The site on Nodulation protein L poses a mixed chemical problem: a binder must cover nonpolar side chains on both strands and a helix while accommodating the polar and charged groups around them. Every structure and change in binding described here is computed, and none is measured.

Target sequence: MDELEKMSSGDFYRLTAPEVEHYQEAGIIWNDEFRQGNNLDRPAQLLRLNMHLSALGDQASFGTSFSCLNGPNIYIGHHFLAAGGLTIEDAGEVHIGDNVVVEAGAVVAQDLHANGVFAGIPAGKSLIWPMIADKCQLVV

Starting minibinder, 84 residues: SPKLLTDITDEDLDALIEKGKENPEDAKEIYKKELAEWMLSAIETAGDEEEFVADLSSFMIYLKESDSEDRQEILDVLMDIIFN

Predicted complex (target, then binder):
């Protein structure tokens, strides 16, 4: 197993291995180029993401910005909604299920199960729902 | 009776939107109060946290996928309640 395979599987790996350094340099370049793109041109944004991520399902929305470590370690299902400012730390593989909503500014560092709403740094399920009832009571 | 968010009908949404259009200066407050009531009903109806979160995410996705600027405004207000 080479060092890229170790990195993607979550095993220990050498940071100075040539294949790891090249892979990380490619991620830096891609992120720089993506940041220079027009975030208001949503079809172009999604095309760049679809070309770089290993899976991106239909009808995704990423909001105003996005960054990752690598990109090809990211697998996203259908109907993904990020409110913007999303970071995915994909040193290892990150699998996001269908129908996932992520709050603005979240940092995703682990798999997110389908049909969920996630927030925080790192993004976690249910951090927002104990407070939702309280917030709703204040409004009604 | 209490119901899930995914039980909210297009008629319910259209009625809410109509109320907002009748009172444009108050529209966001009108949406916020009704959405809060719908969420409380969904919290009561859901069997557990996982069911409520799945219900909420499905409803948000339904609103997002709509080809309606009015429903996008409803989604924006809903996200404000949840995350603000």
């Amino acid at each position: 197993m080479d060092e890229l395979e170790k990195m993607s599987s979550g095993d220990f790996y050498r940071l100075t291995a040539p294949e790891v350094e090249h892979y990380q340099e490619a991620g830096i370049i891609w992120n720089d180029e993506f940041r220079q793109g027009n975030n208001l041109d949503r079809p172009a944004q999604l095309l760049r993401l679809n070309m770089h991520l290993s899976a991106l399902g239909d009808q995704a929305s990423f909001g105003t910005s996005f960054s990752c470590l690598n990109g090809p370690n990211i697998y996203i299902g259908h109907h993904f909604l990020a409110a913007g400012g999303l970071t995915i730390e994909d040193a290892g593989e990150v699998h996001i299920g269908d129908n996932v909503v992520v709050e603005a500014g979240a940092v995703v560092a682990q798999d997110l199960h389908a049909n969920g709403v996630f927030a925080g740094i790192p993004a976690g399920k249910s951090l927002i729902w104990p407070m939702i009832a309280d917030k709703c009571q204040l409004v009604v | 009776s209490p119901k899930l968010l995914t039980d909210i009908t297009d008629e319910d949404l259209d009625a809410l939107i109509e109320k907002g259009k009748e009172n444009p200066e108050d529209a966001k407050e009108i949406y916020k109060k009704e959405l809060a009531e719908w969420m409380l009903s969904a919290i009561e109806t859901a069997g557990d946290e996982e069911e409520f979160v799945a219900d909420l995410s499905s409803f948000m996705i339904y609103l997002k996928e709509s080809d309606s600027e009015d429903r996008q405004e409803i989604l924006d207000v809903l996200m404000d309640i949840i995350f603000n």

Each round makes replacements in the parent sequence, the best binder so far, and is judged against it.

## Round 1

Against the target, p.Ala54Ser makes for an essentially unchanged binder in prediction. In binder helix 3, alanine grazes target Asn115, whereas serine grazes target Asn99. The added hydroxyl appears to gain little, and the parent sequence stands.

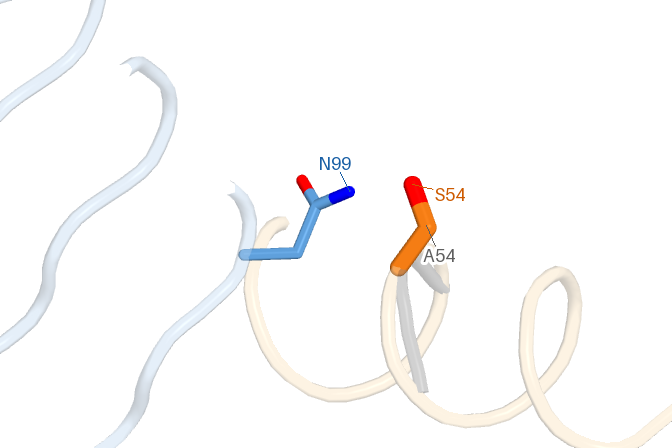
Close-up of p.Ala54Ser with the old binder laid onto the new pose, showing the old side chain in gray, the new in orange and target Asn99 in blue. Here and below, any dashes link polar atoms that lie close in one sampled model; a bond that most other predictions lack is treated as absent in the text.

## Round 2

The predicted result of p.Asn84Gln is largely unaffected binding. The binder's terminal asparagine brushes target Lys135, and the longer glutamine also brushes target Glu103. Neither contact is substantial, and Asn84 stays.

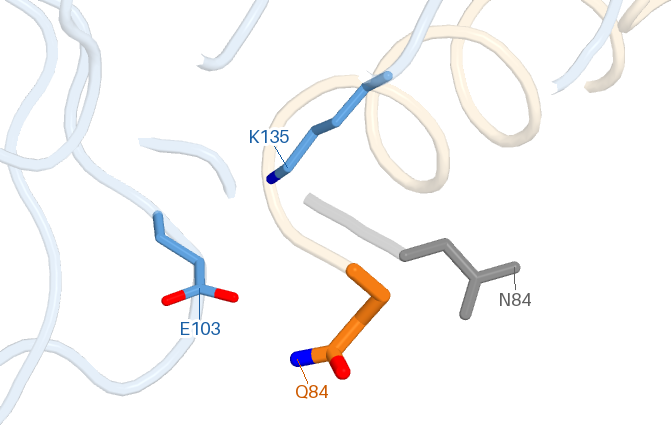
Replacement p.Asn84Gln beside target Glu103 and Lys135.

## Round 3

With p.Leu78Ile present, the binder's hold is expected to stay about the same. Neither isomer in binder helix 4 contacts the target steadily. Binder Lys64 comes near the like charge of target Arg42 without evident cost. Leu78 remains.

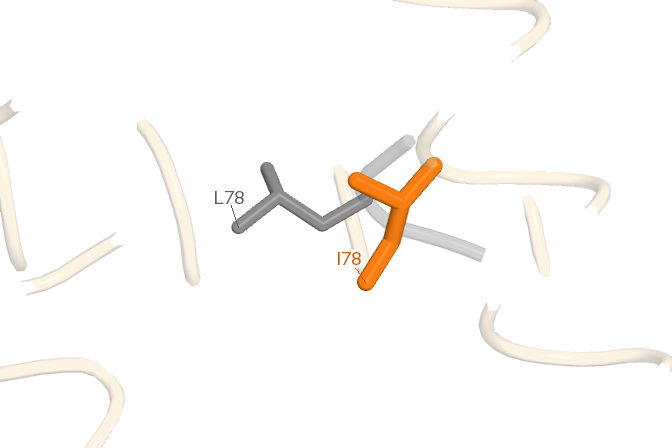
Replacement p.Leu78Ile, with no target residue near enough to draw.

## Round 4

For p.Glu65Thr, predicted affinity is roughly maintained. Glutamate in binder helix 3 has no steady partner here, and threonine only skims target Gln59. Elsewhere, binder Ser57 gains a hydrogen bond to the target Asn99 backbone, while binder Lys32 leaves target Val139. Such changes may offset one another. The replacement is not kept.

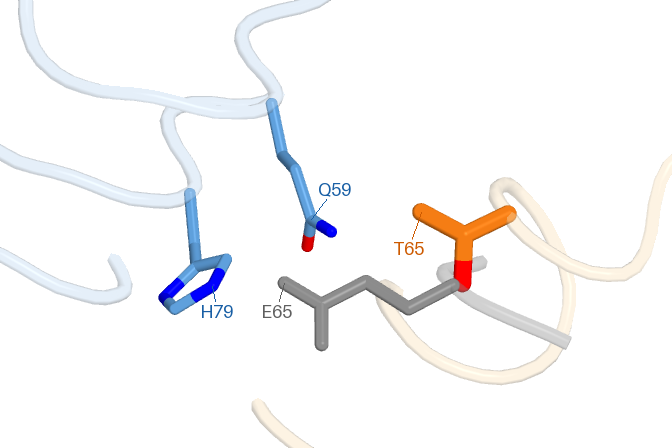
Replacement p.Glu65Thr with target Gln59 and His79.

## Round 5

In the model, p.Ile43Met + p.Ser57Ala appears to boost binding. In binder helix 2, isoleucine contacts only target Ala133, whereas the longer, flexible methionine also reaches target Trp129 and Ile132. In helix 3, alanine rests against target Asn99, which serine only grazes. Better packing plausibly contributes, although this round cannot divide the credit. Both enter the parent sequence.

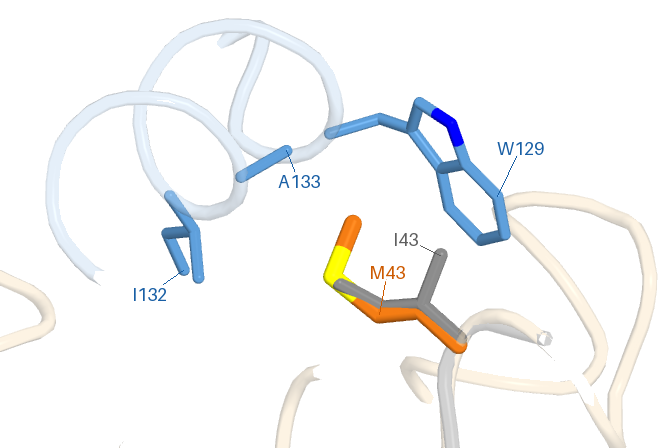
Replacement p.Ile43Met with target Trp129, Ile132 and Ala133, the old binder laid onto the new pose.

## Round 6

Against the target, p.Glu37Lys + p.Ser58Ala makes for a worse predicted binder. Binder position 37 still meets target Val140 despite its reversed charge. Alanine loses serine's faint contacts with target His79 and Asn99, and binder Ala54 also leaves that asparagine. Either replacement could be responsible, and both are dropped.

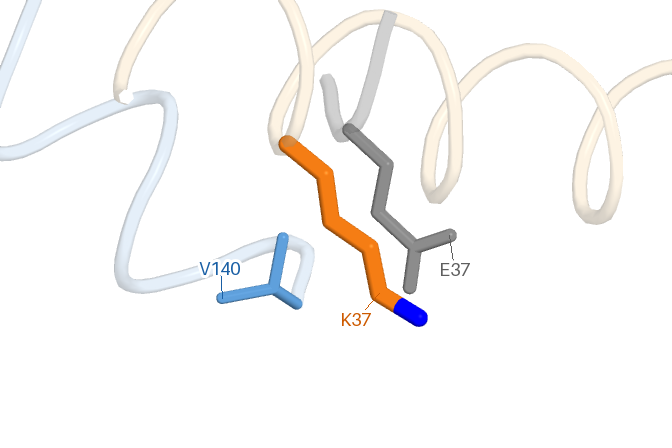
Replacement p.Glu37Lys beside target Val140.

## Round 7

The predicted result of p.Glu50Asp is improved binding. Both acids lie against target Asn115 from binder helix 3. Aspartate keeps the charge on a shorter side chain, but the contacts do not explain the gain. Asp50 joins the parent sequence.

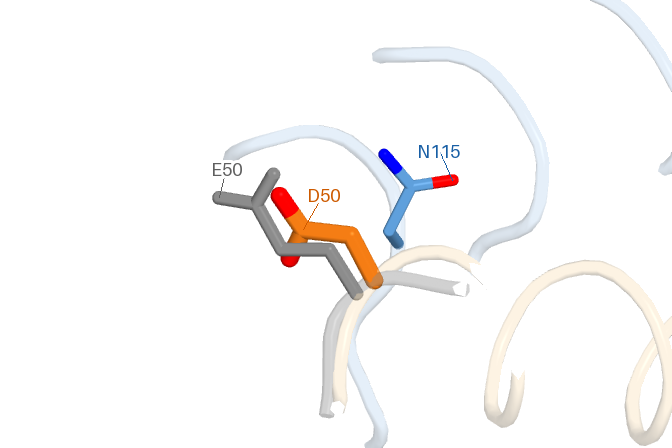
Replacement p.Glu50Asp beside target Asn115.

## Round 8

With p.Asn84Glu present, the binder's hold is expected to change little. Glutamate could in principle pair with target Lys135, yet it only brushes that residue, as asparagine does. Binder Lys32 loses contact with target Val139. Asn84 is retained.

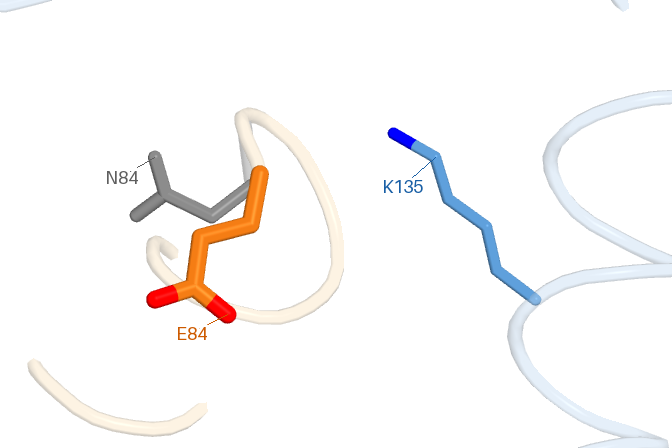
Replacement p.Asn84Glu with target Lys135.

## Round 9

For p.Glu49Val + p.Phe83His, predicted affinity is greatly worsened. In the parent sequence, Glu49 forms a salt bridge with target Lys125 and contacts target Ile128 and Trp129, while binder Phe83 covers target Glu103, Val117 and Ala119. Valine cannot form that bridge, and histidine is smaller and more polar than phenylalanine. Either change may matter, but the variant cannot be placed reliably, so its contacts are unknown. Neither is kept.

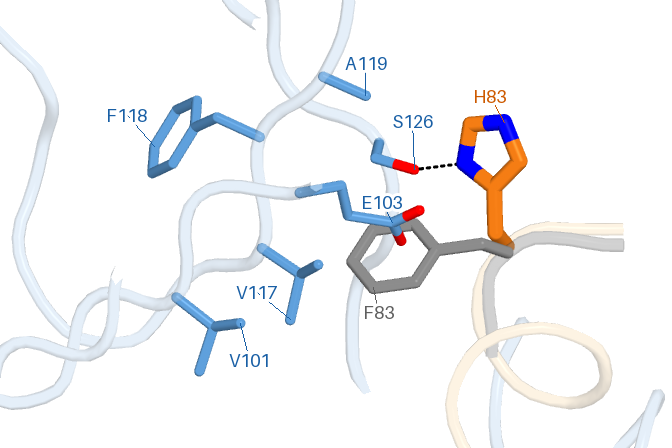
Replacement p.Phe83His among target Val101, Glu103, Val117, Phe118, Ala119 and Ser126.

## Round 10

In the model, p.Ile61Thr appears to compromise binding severely. Isoleucine in binder helix 3 sits against target His79 and Leu81, which the smaller, polar threonine scarcely reaches. Binder Glu49, Lys64 and Glu65 also lose interactions with target Lys125, Leu81 and Ser61, respectively. Nonpolar bulk here probably helps seat the whole helix, and Ile61 stays.

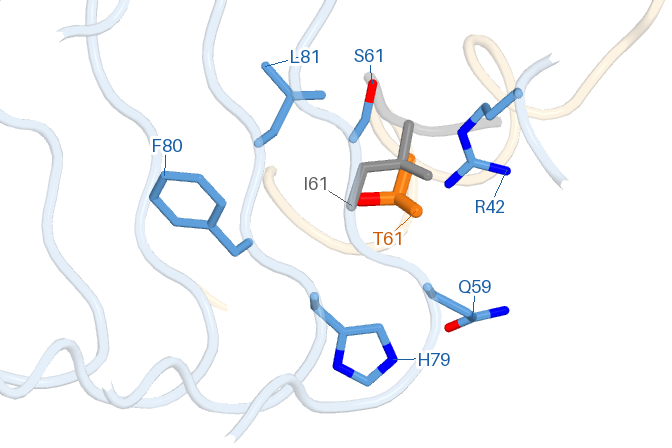
Replacement p.Ile61Thr among target Arg42, Gln59, Ser61, His79, Phe80 and Leu81.

## Round 11

Against the target, p.Ala57Leu makes for a far worse binder in prediction. Leucine extends alanine's contact with target Asn99 to target Val100 and Val101, but binder Glu49 loses its bridge to target Lys125. The extra bulk may displace helix 3, outweighing the added contact. Ala57 remains.

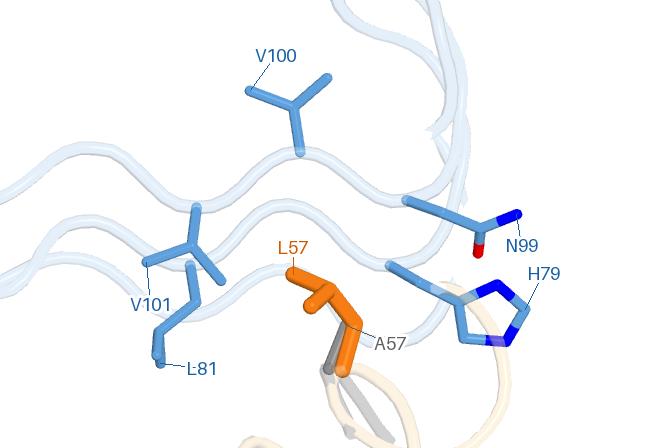
Replacement p.Ala57Leu with target His79, Leu81, Asn99, Val100 and Val101.

## Round 12

The predicted result of p.Met60Val is much poorer binding. Methionine in binder helix 3 spans target Leu81 and Val101, both nonpolar strand residues. Short, branched valine probably lacks that reach and also suits helices less, although no dependable pose is available to confirm this. Met60 stays.

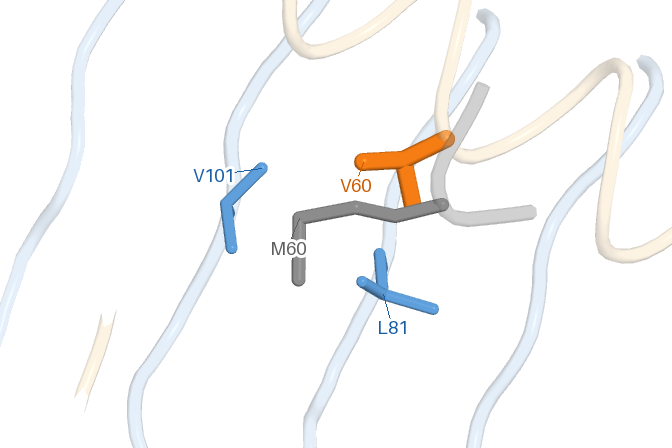
Replacement p.Met60Val with target Leu81 and Val101.

## Round 13

With p.Lys33Trp + p.Ala36Ile present, the binder's hold is expected to loosen sharply. Tryptophan trades lysine's faint contacts with target Val139 and Val140 for one with target Lys135. Isoleucine keeps alanine's contact with target Cys136 but loses target Val139. Binder Lys32, Glu37 and Met39 also lose partners, suggesting that helix 2 shifts, despite new contacts with target Ile128 and Ile132. The two effects cannot be separated, and neither replacement is kept.

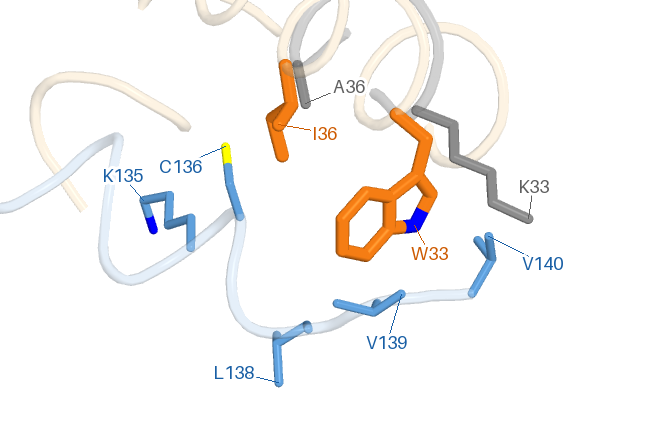
Replacements p.Lys33Trp + p.Ala36Ile with target Lys135, Cys136, Leu138, Val139 and Val140.

## Round 14

For p.Phe52Glu, predicted affinity falls steeply. Phenylalanine in binder helix 3 lies against target Trp129 and Ile132. Glutamate still contacts the tryptophan and adds a hydrogen bond to it, but loses the isoleucine, and the salt bridge from binder Glu49 breaks. A hydrogen bond probably cannot repay placing a charge on this hydrophobic patch. Phe52 is retained.

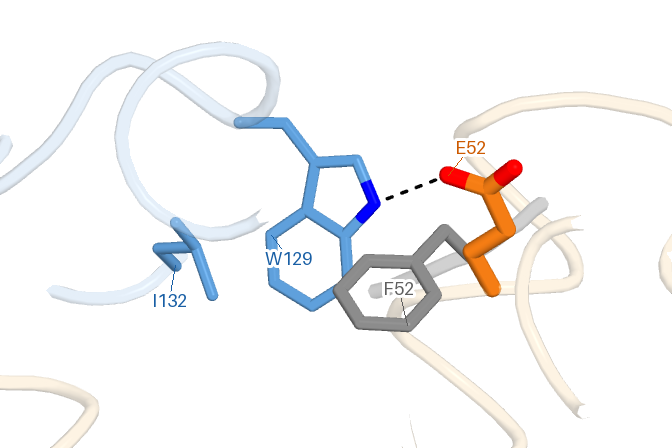
Replacement p.Phe52Glu beside target Trp129 and Ile132.

## Round 15

In the model, p.Ala36Phe appears to be neutral. The ring keeps alanine's contacts with target Cys136 and Val139 and adds target Lys135, while binder Lys32, Glu37 and Met39 lose contacts. The same losses occur in round 13, so they alone seem insufficient to explain that decline. The parent sequence keeps Ala36.

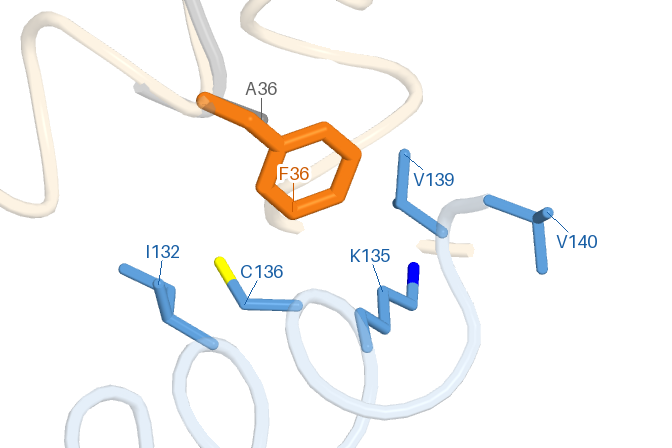
Replacement p.Ala36Phe with target Ile132, Lys135, Cys136, Val139 and Val140.

## Round 16

Against the target, p.Ala57Ser makes for a worse predicted binder. Both residues rest on target Asn99, so the contacts do not explain the loss. Alanine may benefit from its helix preference or from having no hydroxyl to bury. This reversal supports a contribution from binder Ala57 in round 5 and, with the leucine result, suggests a need for a small nonpolar residue. Alanine stays.

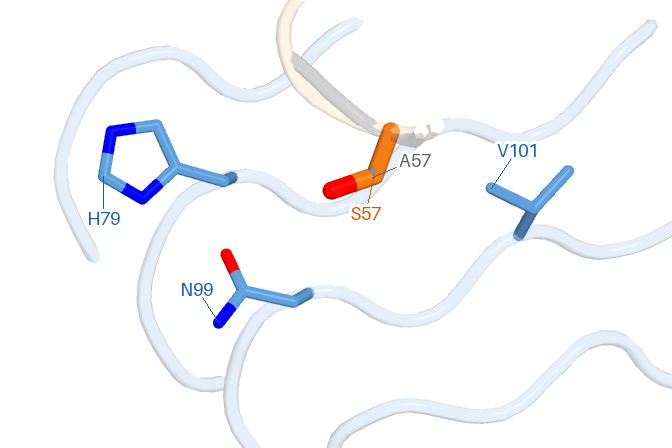
Replacement p.Ala57Ser with target His79, Asn99 and Val101.

## Round 17

The predicted result of p.Met79Arg is improved binding. Arginine in binder helix 4 preserves methionine's contact with target Ala83 and adds a salt bridge to target Glu103. Its long stem and positive tip plausibly suit this pairing of nonpolar and acidic groups. Among other shifts, binder Phe52 exchanges target Ile132 for Leu127, and binder Lys64 gains a hydrogen bond to the target Ala83 backbone. Arg79 enters the parent sequence.

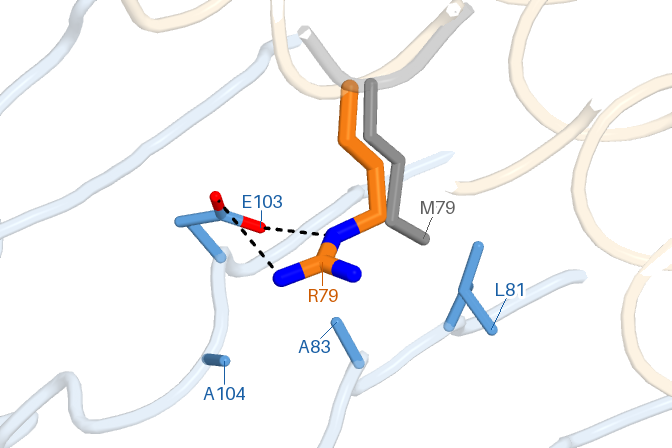
Replacement p.Met79Arg with target Leu81, Ala83, Glu103 and Ala104.

## Round 18

With p.Lys33Leu present, the binder's hold is expected to loosen. Lysine in binder helix 2 lies against target Val139, whereas leucine meets target Val140, and binder Glu65 loses packing with target Ser61. Added hydrophobicity seems not to help here, though the cause of the loss is unclear. Lys33 remains.

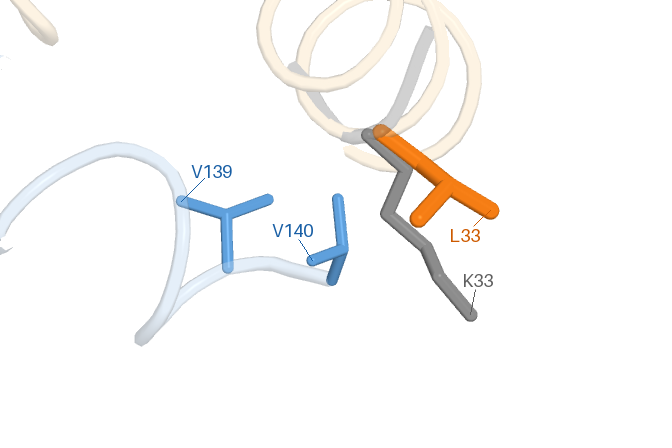
Replacement p.Lys33Leu beside target Val139 and Val140.

## Resulting design

The best design comes from round 17 and carries p.Ile43Met + p.Glu50Asp + p.Ser57Ala + p.Met79Arg. It is predicted to bind far better than the starting design, with a confidently modelled interface.

Final sequence: SPKLLTDITDEDLDALIEKGKENPEDAKEIYKKELAEWMLSAMETAGDEDEFVADLASFMIYLKESDSEDRQEILDVLRDIIFN

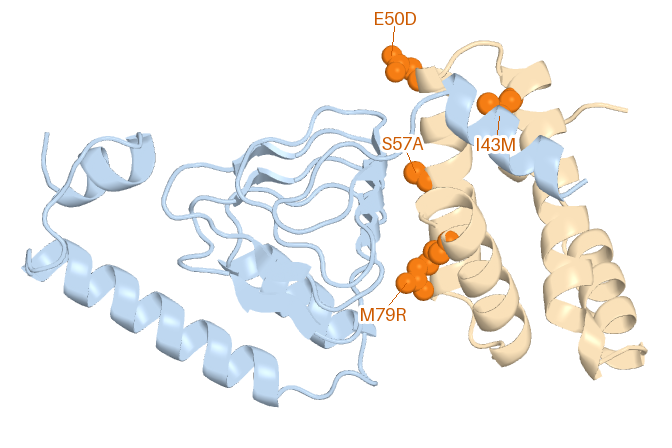
The whole final complex, with the target pale blue, the binder pale orange and side chains that differ from the start as orange spheres.

## What the predictions favor

The predictions favor a nonpolar core on binder helix 3: aromatic Phe52 against target Trp129, long Met60 across target Leu81 and Val101, and Ile61 against target His79 and Leu81. Binder position 57 does best with alanine, small and nonpolar, facing target Asn99. Binder Met43 and Phe83 extend the packing, although neither is tested alone.

Around this core, the favored design pairs opposite charges: binder Arg79 with target Glu103 and, on less direct evidence, binder Glu49 with target Lys125. Aspartate is preferred to glutamate at binder position 50, and lysine to leucine at 33. The single replacements tried at binder positions 36, 54, 65, 78 and 84 make little predicted difference.

The changes to avoid in the binder, according to the predictions, are a negative charge at 52, bulk or a hydroxyl at 57, a short branched residue at 60 and a smaller polar one at 61.